Mutating a minibinder against a DUF4240 protein

The starting design was a helical minibinder of 85 residues, set against a DUF4240 domain-containing protein from Actinomycetes. Every structure here is a computed model, and every binding outcome a prediction drawn from it.

Target: MENARWWHLVSGALTDVGEPRPDVVMDRLRQLSPAEIVEFARLFSDVLDMAYLEPLWTAAGLIEGGCGDDGFRDFRAGLILQGRAAFSAAVDDPDSLADLPLVRRMAEGSGRLGCAALLAAPRTAYRELTGDVEAFDAAMAPPVHPPSPPRGGPRALPRLTALFPD

Starting design: MTVEELRRRFEEAYRAGDFFEELRLMRENKELALELVRRLEEEVERLGLPEGDPLYRFYERVSNFLRAVYPDEWAEERARREARR

Predicted structure:
Amino acid sequence: MENARWWHLVSGALTDVGEPRPDVVMDRLRQLSPAEIVEFARLFSDVLDMAYLEPLWTAAGLIEGGCGDDGFRDFRAGLILQGRAAFSAAVDDPDSLADLPLVRRMAEGSGRLGCAALLAAPRTAYRELTGDVEAFDAAMAPPVHPPSPPRGGPRALPRLTALFPD
Amino acid sequence: MTVEELRRRFEEAYRAGDFFEELRLMRENKELALELVRRLEEEVERLGLPEGDPLYRFYERVSNFLRAVYPDEWAEERARREARR
């Protein structure tokens, strides 16, 4: 699946105030073949892993008011829905999230960025289409490796710190 | 493919935000990717570049992709570098 097509499947999946609409992605996944859903899910896993970065986790903690491992996974899924440009900028420099309107609203006490429902969407769509989640789970089985710590190192986030002082 | 061509293509993909092309380049060019990271690390160290410098950020990007795709080889490179210090 090409980069542009993959990003199109997750595009525009936001409310008018920029909050996650995972139902939009789910509806698109229901139109795919079982093989395409697996391909989407494998690439989704790759994109989540590329964002498994210490400075981005620090940013998620500032924005969410604390962020454990599950919360950081939800945050990265929600960040994908913010679009390719916002996602790429945040992976390169998480302080760029200070420019995101949803993040500025969260600094004022409203809004939600993290999206746990998106993480489950490919498996759910596959089950609805085939009745066979075991086939999906087998196709998605990762290599057996020890968990790795997040990549990168500490980075100052002065703009986000100013928005989320505590 | 040469290491210089890999560097050019990876930097183009990085600037385009094309994660899938970055992963493809990494997966298809293992030995050149290892050499590229070595060269970038040496260049960053020799020039004394700070975090936030564009070349330092590019080095971090390539290193992070190497670590994601080839974690064992990445760990061996880090151990060898530390032993030399």

The binder met the target mainly through its second and fourth helices. Its F19 lay against target M50, F87 and V91, and its F20 against target E2, N3, W6, L43 and V47. Around them, binder R27, R57 and E60 formed salt bridges. Each step below mutated the working design, the best one so far.

The first step was G17E, at a loop glycine that only grazed target R84 and S88. The predicted verdict was a gain, and E17 was kept. The glutamate rested against both residues and formed a salt bridge with R84, probably supplying a charge partner that glycine could not. Binder R61 also paired with target D92.

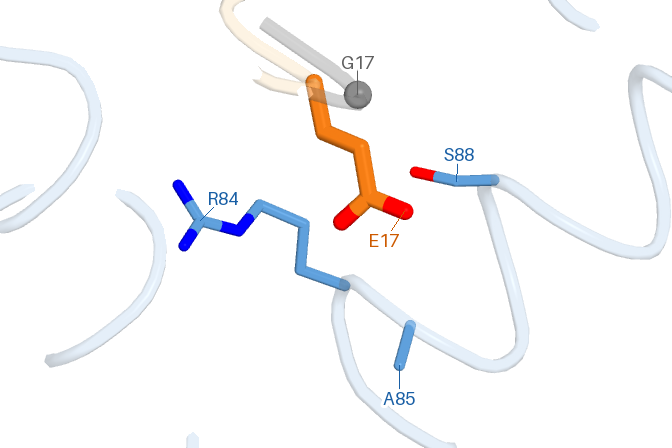
G17E beside target R84, A85 and S88, with the old side chain gray, the new one orange and target residues blue. Only one of the repeated predictions is pictured each time, with dashes for its possible hydrogen bonds; the text goes by what most predictions agree on, which may be fewer bonds.

Next came F20Y, E60Q, F65Y and R78S. F20 occupied its patch around target W6, E60 paired with target R155, F65 touched target M50, and R78 had no lasting contact. When this variant was modeled, the complex was greatly destabilized. No reliable placement emerged, so the loss could not be traced to one mutation.

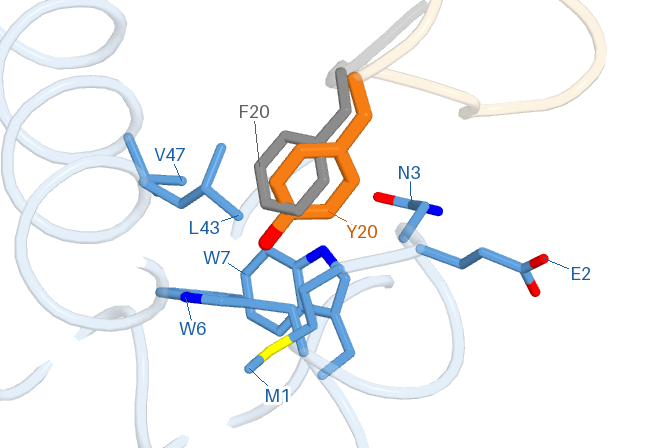
F20Y, overlaid on the earlier pose, among target N3, W6, L43 and V47.

F20W then changed that phenylalanine alone. Predicted binding strength was far lower than for the working design. Tryptophan kept the same neighbors and hydrogen-bonded to the backbone of target M1, but binder Y14, D18 and R61 lost contacts. The larger ring may have fit only by disturbing the surrounding interface.

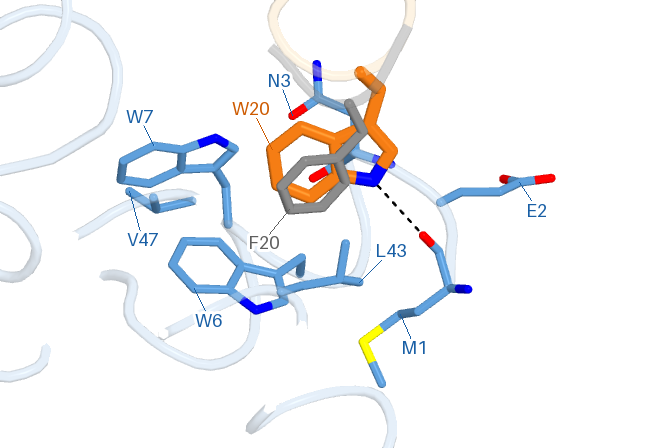
F20W among target M1, N3, W6, L43 and V47.

E42D and F65T changed a residue with no regular target contact and the ring on target M50. Of the two designs, the better predicted binder was the variant, so both mutations stayed. T65 still touched M50, and binder F19 regained a contact with target V91 lost in the first step. A smaller residue may have eased packing, though neither mutation was tested alone.

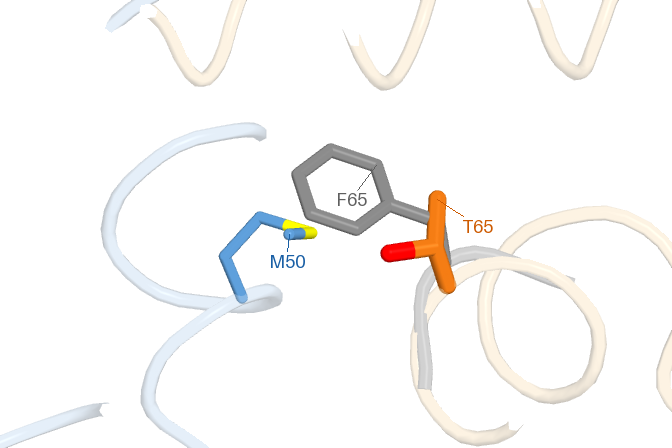
F65T next to target M50.

The following step combined Y14H, T65W and A68R. Y14 hydrogen-bonded to target D92, T65 touched target M50, and A68 lay against target R151. Together the mutations produced weaker predicted binding. H14 and W65 kept their partners and R68 formed salt bridges with target D46 and D49, but binder F19 lost target V91 and binder L23 lost M50. The added bulk may have loosened the hydrophobic packing.

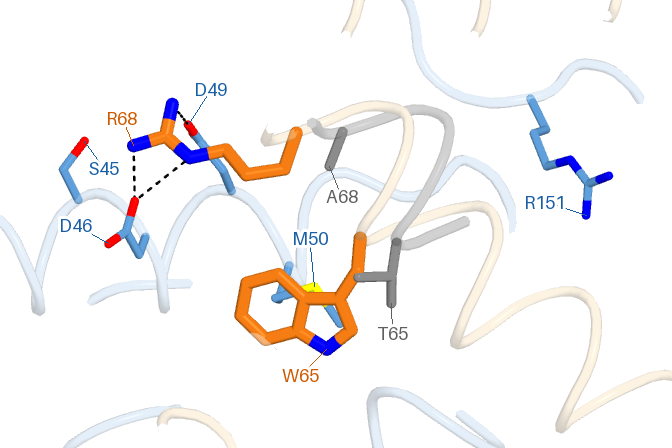
A68R and T65W near target D46, D49, M50 and R151.

F20H, E60K and R61K altered the ring by target W6, the partner of target R155, and an arginine then just skimming target M50, S88, V91 and D92. The set was predicted to reduce affinity sharply, and the model found no dependable pose. A polar ring on a greasy patch and a lysine facing an arginine were both plausible causes.

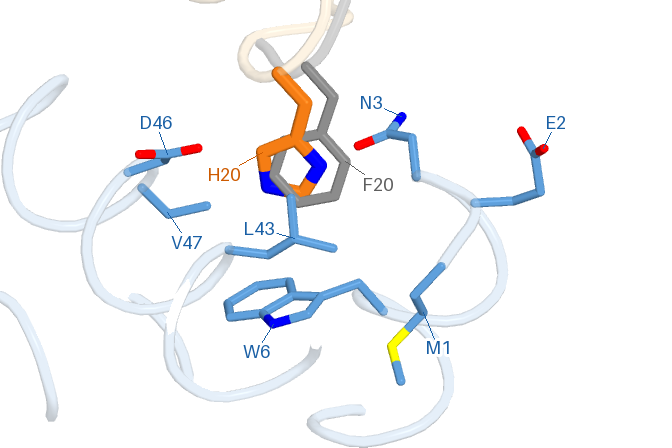
F20H with target N3, W6, L43 and V47.

Y14R and L23H replaced the tyrosine on target D92 and a leucine against target D46 and M50. The computed verdict was a large loss. R14 formed a salt bridge with D92 and H23 kept the same neighbors, while binder F19 traded target V91 for W7. Histidine may have suited the methionine poorly, though either mutation could have been responsible.

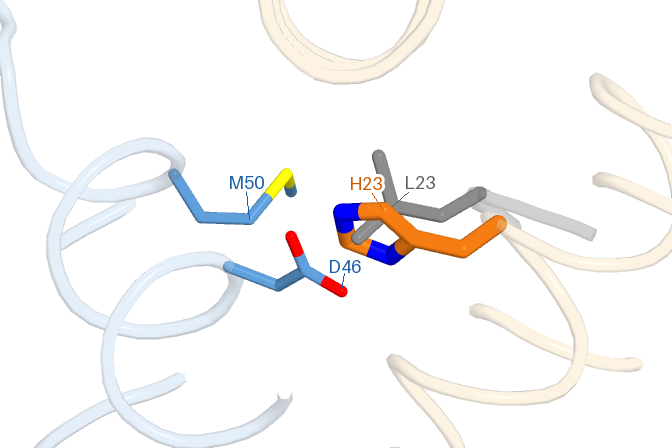
L23H against target D46 and M50.

Then came R57A, E60R and N64E. R57 paired with target D93, E60 paired with target R155, and N64 contacted target L53 and R151. In the model, these changes destabilized the complex. A57 made no lasting contact, R60 put positive charge near R155, and E64 scarcely reached the target. Trading salt bridges for repulsion likely contributed.

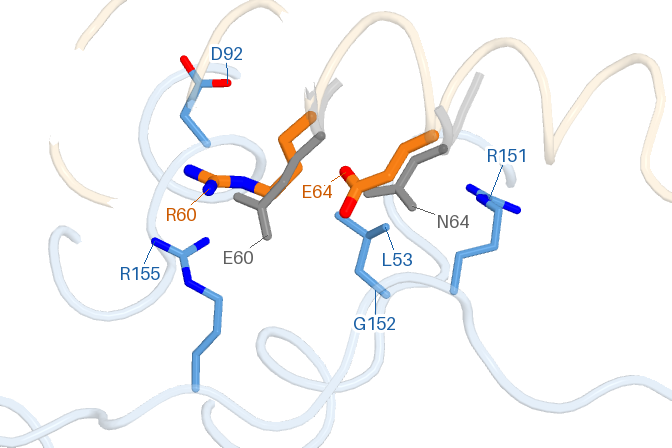
N64E and E60R near target L53, R151 and R155.

R57K, A68V and E76A changed the partner of target D93, the alanine by target R151, and a residue with no stable contact. Predicted binding was stronger than for the working design, and all three were carried forward. K57 only brushed target D92 and D93, suggesting that the old salt bridge was dispensable. V68 settled against target D49 and M50, while binder N64 and R67 hydrogen-bonded to the target backbone there. A compact hydrophobic side chain may have helped seat the helix.

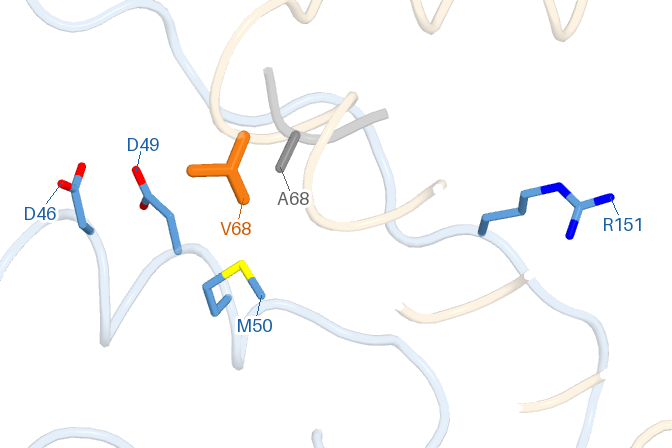
A68V beside target D46, D49, M50 and R151.

R78M replaced an arginine with no persistent target contact. Neither design was clearly the better predicted binder, so R78 stayed. Methionine found no partner either, and a new contact between binder W74 and target P150 apparently mattered little.

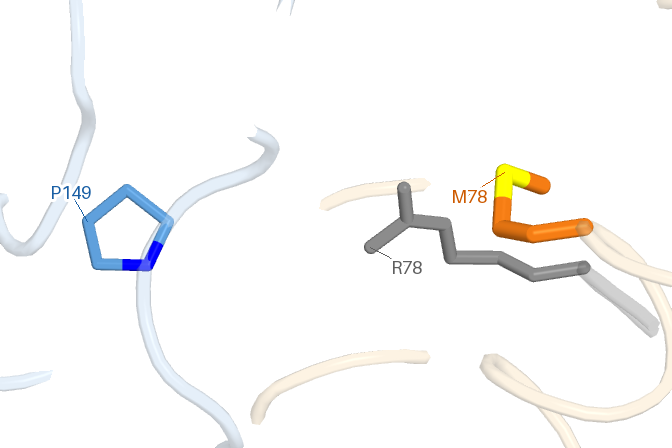
R78M near target P149.

L40A, V69A, W74Y and E82A all changed residues that lacked a consistent hold on the target. They produced tighter predicted binding and joined the working design. The alanines remained out of contact, but Y74 hydrogen-bonded to target R151 and binder E41 formed a salt bridge with it. Better engagement of that arginine was a likely reason, though no single mutation could be credited.

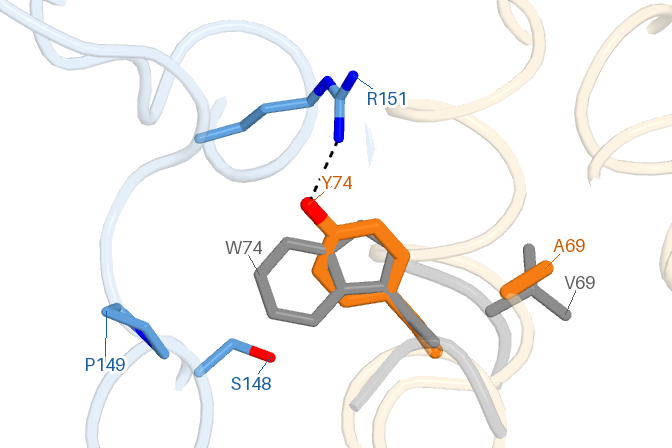
W74Y and V69A near target S148, P149 and R151.

E51D shortened a loop glutamate that by now paired with target R155. It was predicted to roughly preserve affinity, and was not adopted. Aspartate made the same salt bridge, suggesting that either length would serve.

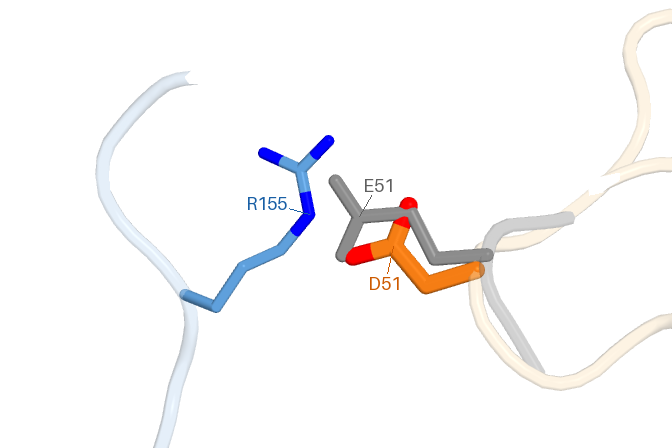
E51D with target R155.

D18N removed the charge from a loop residue resting on target N3. The predicted verdict was neutral, and D18 remained. Asparagine held the same contact, which evidently did not need a charge.

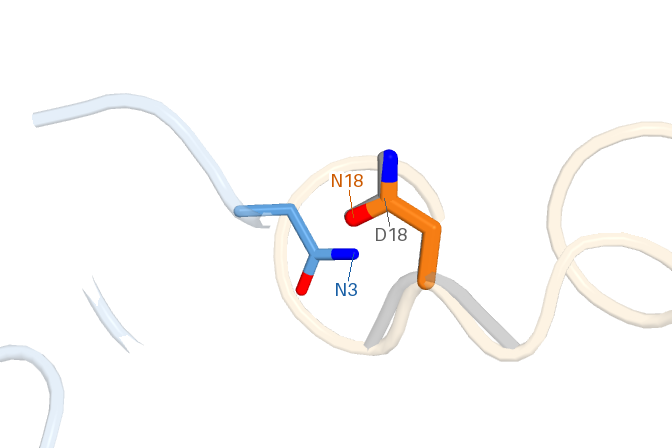
D18N with target N3.

Another step combined Y14L, L23Y, S63T and R67Y. Y14 held target D92, L23 touched target D46 and M50, S63 grazed target R151, and R67 hydrogen-bonded to the backbone of target D49 and Y52. The modeled complex was strongly destabilized. The binder shifted, with L14 and T63 out of contact, Y23 bonding to D49, and Y67 moving onto the target's proline-rich loop around P149. Binder E41 and R61 lost their salt bridges. The new contacts apparently could not replace the old anchors.

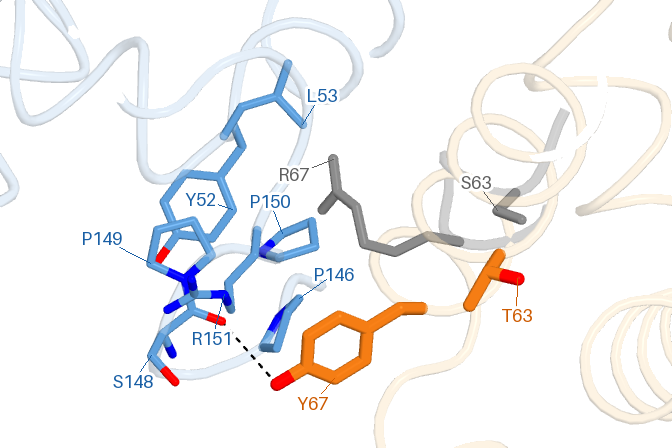
R67Y and S63T near target Y52, P146, P149, P150 and R151.

E17I, R61K and R78K changed the partners of target R84 and D92, along with an arginine now near target R151. Binding strength was predicted to be lower than for the working design. I17 still lay against target R84 and S88 but could not form a salt bridge, K61 touched target M50 in place of D92, and K78 had no regular contact. Binder Y14 also left D92, and binder F19 left M50. The lost charge pairs probably contributed.

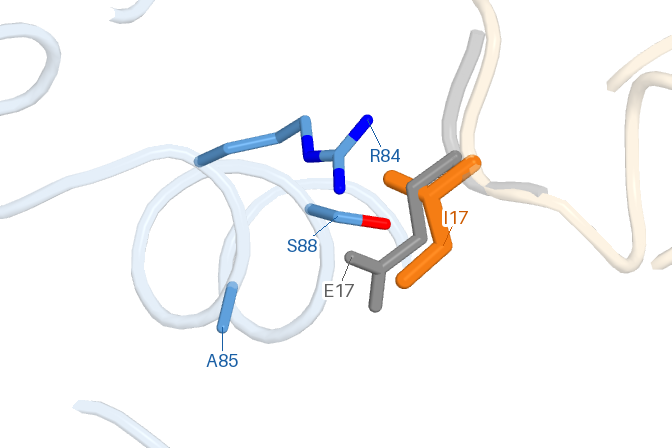
E17I beside target R84, A85 and S88.

The best design overall carried G17E, L40A, E42D, R57K, F65T, A68V, V69A, W74Y, E76A and E82A. It was predicted to bind far better than the start, with a confidently modeled interface.

Final design: MTVEELRRRFEEAYRAEDFFEELRLMRENKELALELVRRAEDEVERLGLPEGDPLYKFYERVSNTLRVAYPDEYAAERARRAARR

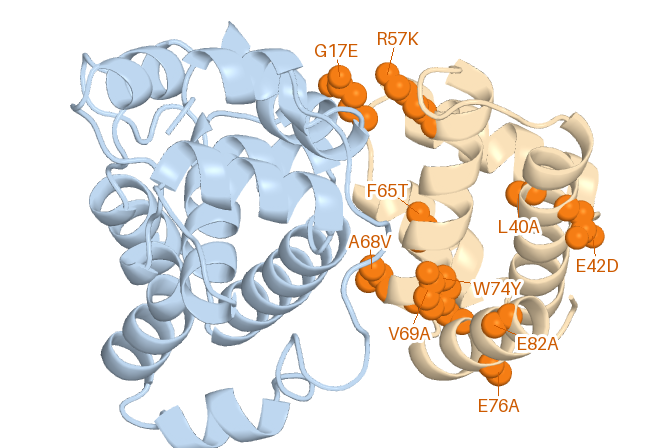
The final complex, with the target pale blue, the binder pale orange and side chains that differ from the start as orange spheres.

For this target, the predictions favor a snug hydrophobic center: binder F19, L23 and V68 around target M50, and binder F20 against target W6, L43 and V47. Around it they favor complementary charges, with binder E17 facing target R84, R27 facing D46, R61 facing D92, E41 and E60 facing R151, and either acid at binder position 51 facing R155. Binder Y14 and Y74 add hydrogen bonds to target D92 and R151, and binder N64 and R67 hold the target backbone.

The clearest thing to avoid is replacing binder F20, since every variant that did so was predicted to bind far worse. More tentatively, because these mutations came in groups, the models disfavor replacing binder Y14 or L23, putting bulky residues at binder positions 65 and 68 together, and placing positive charge at binder position 60 beside the target's arginines.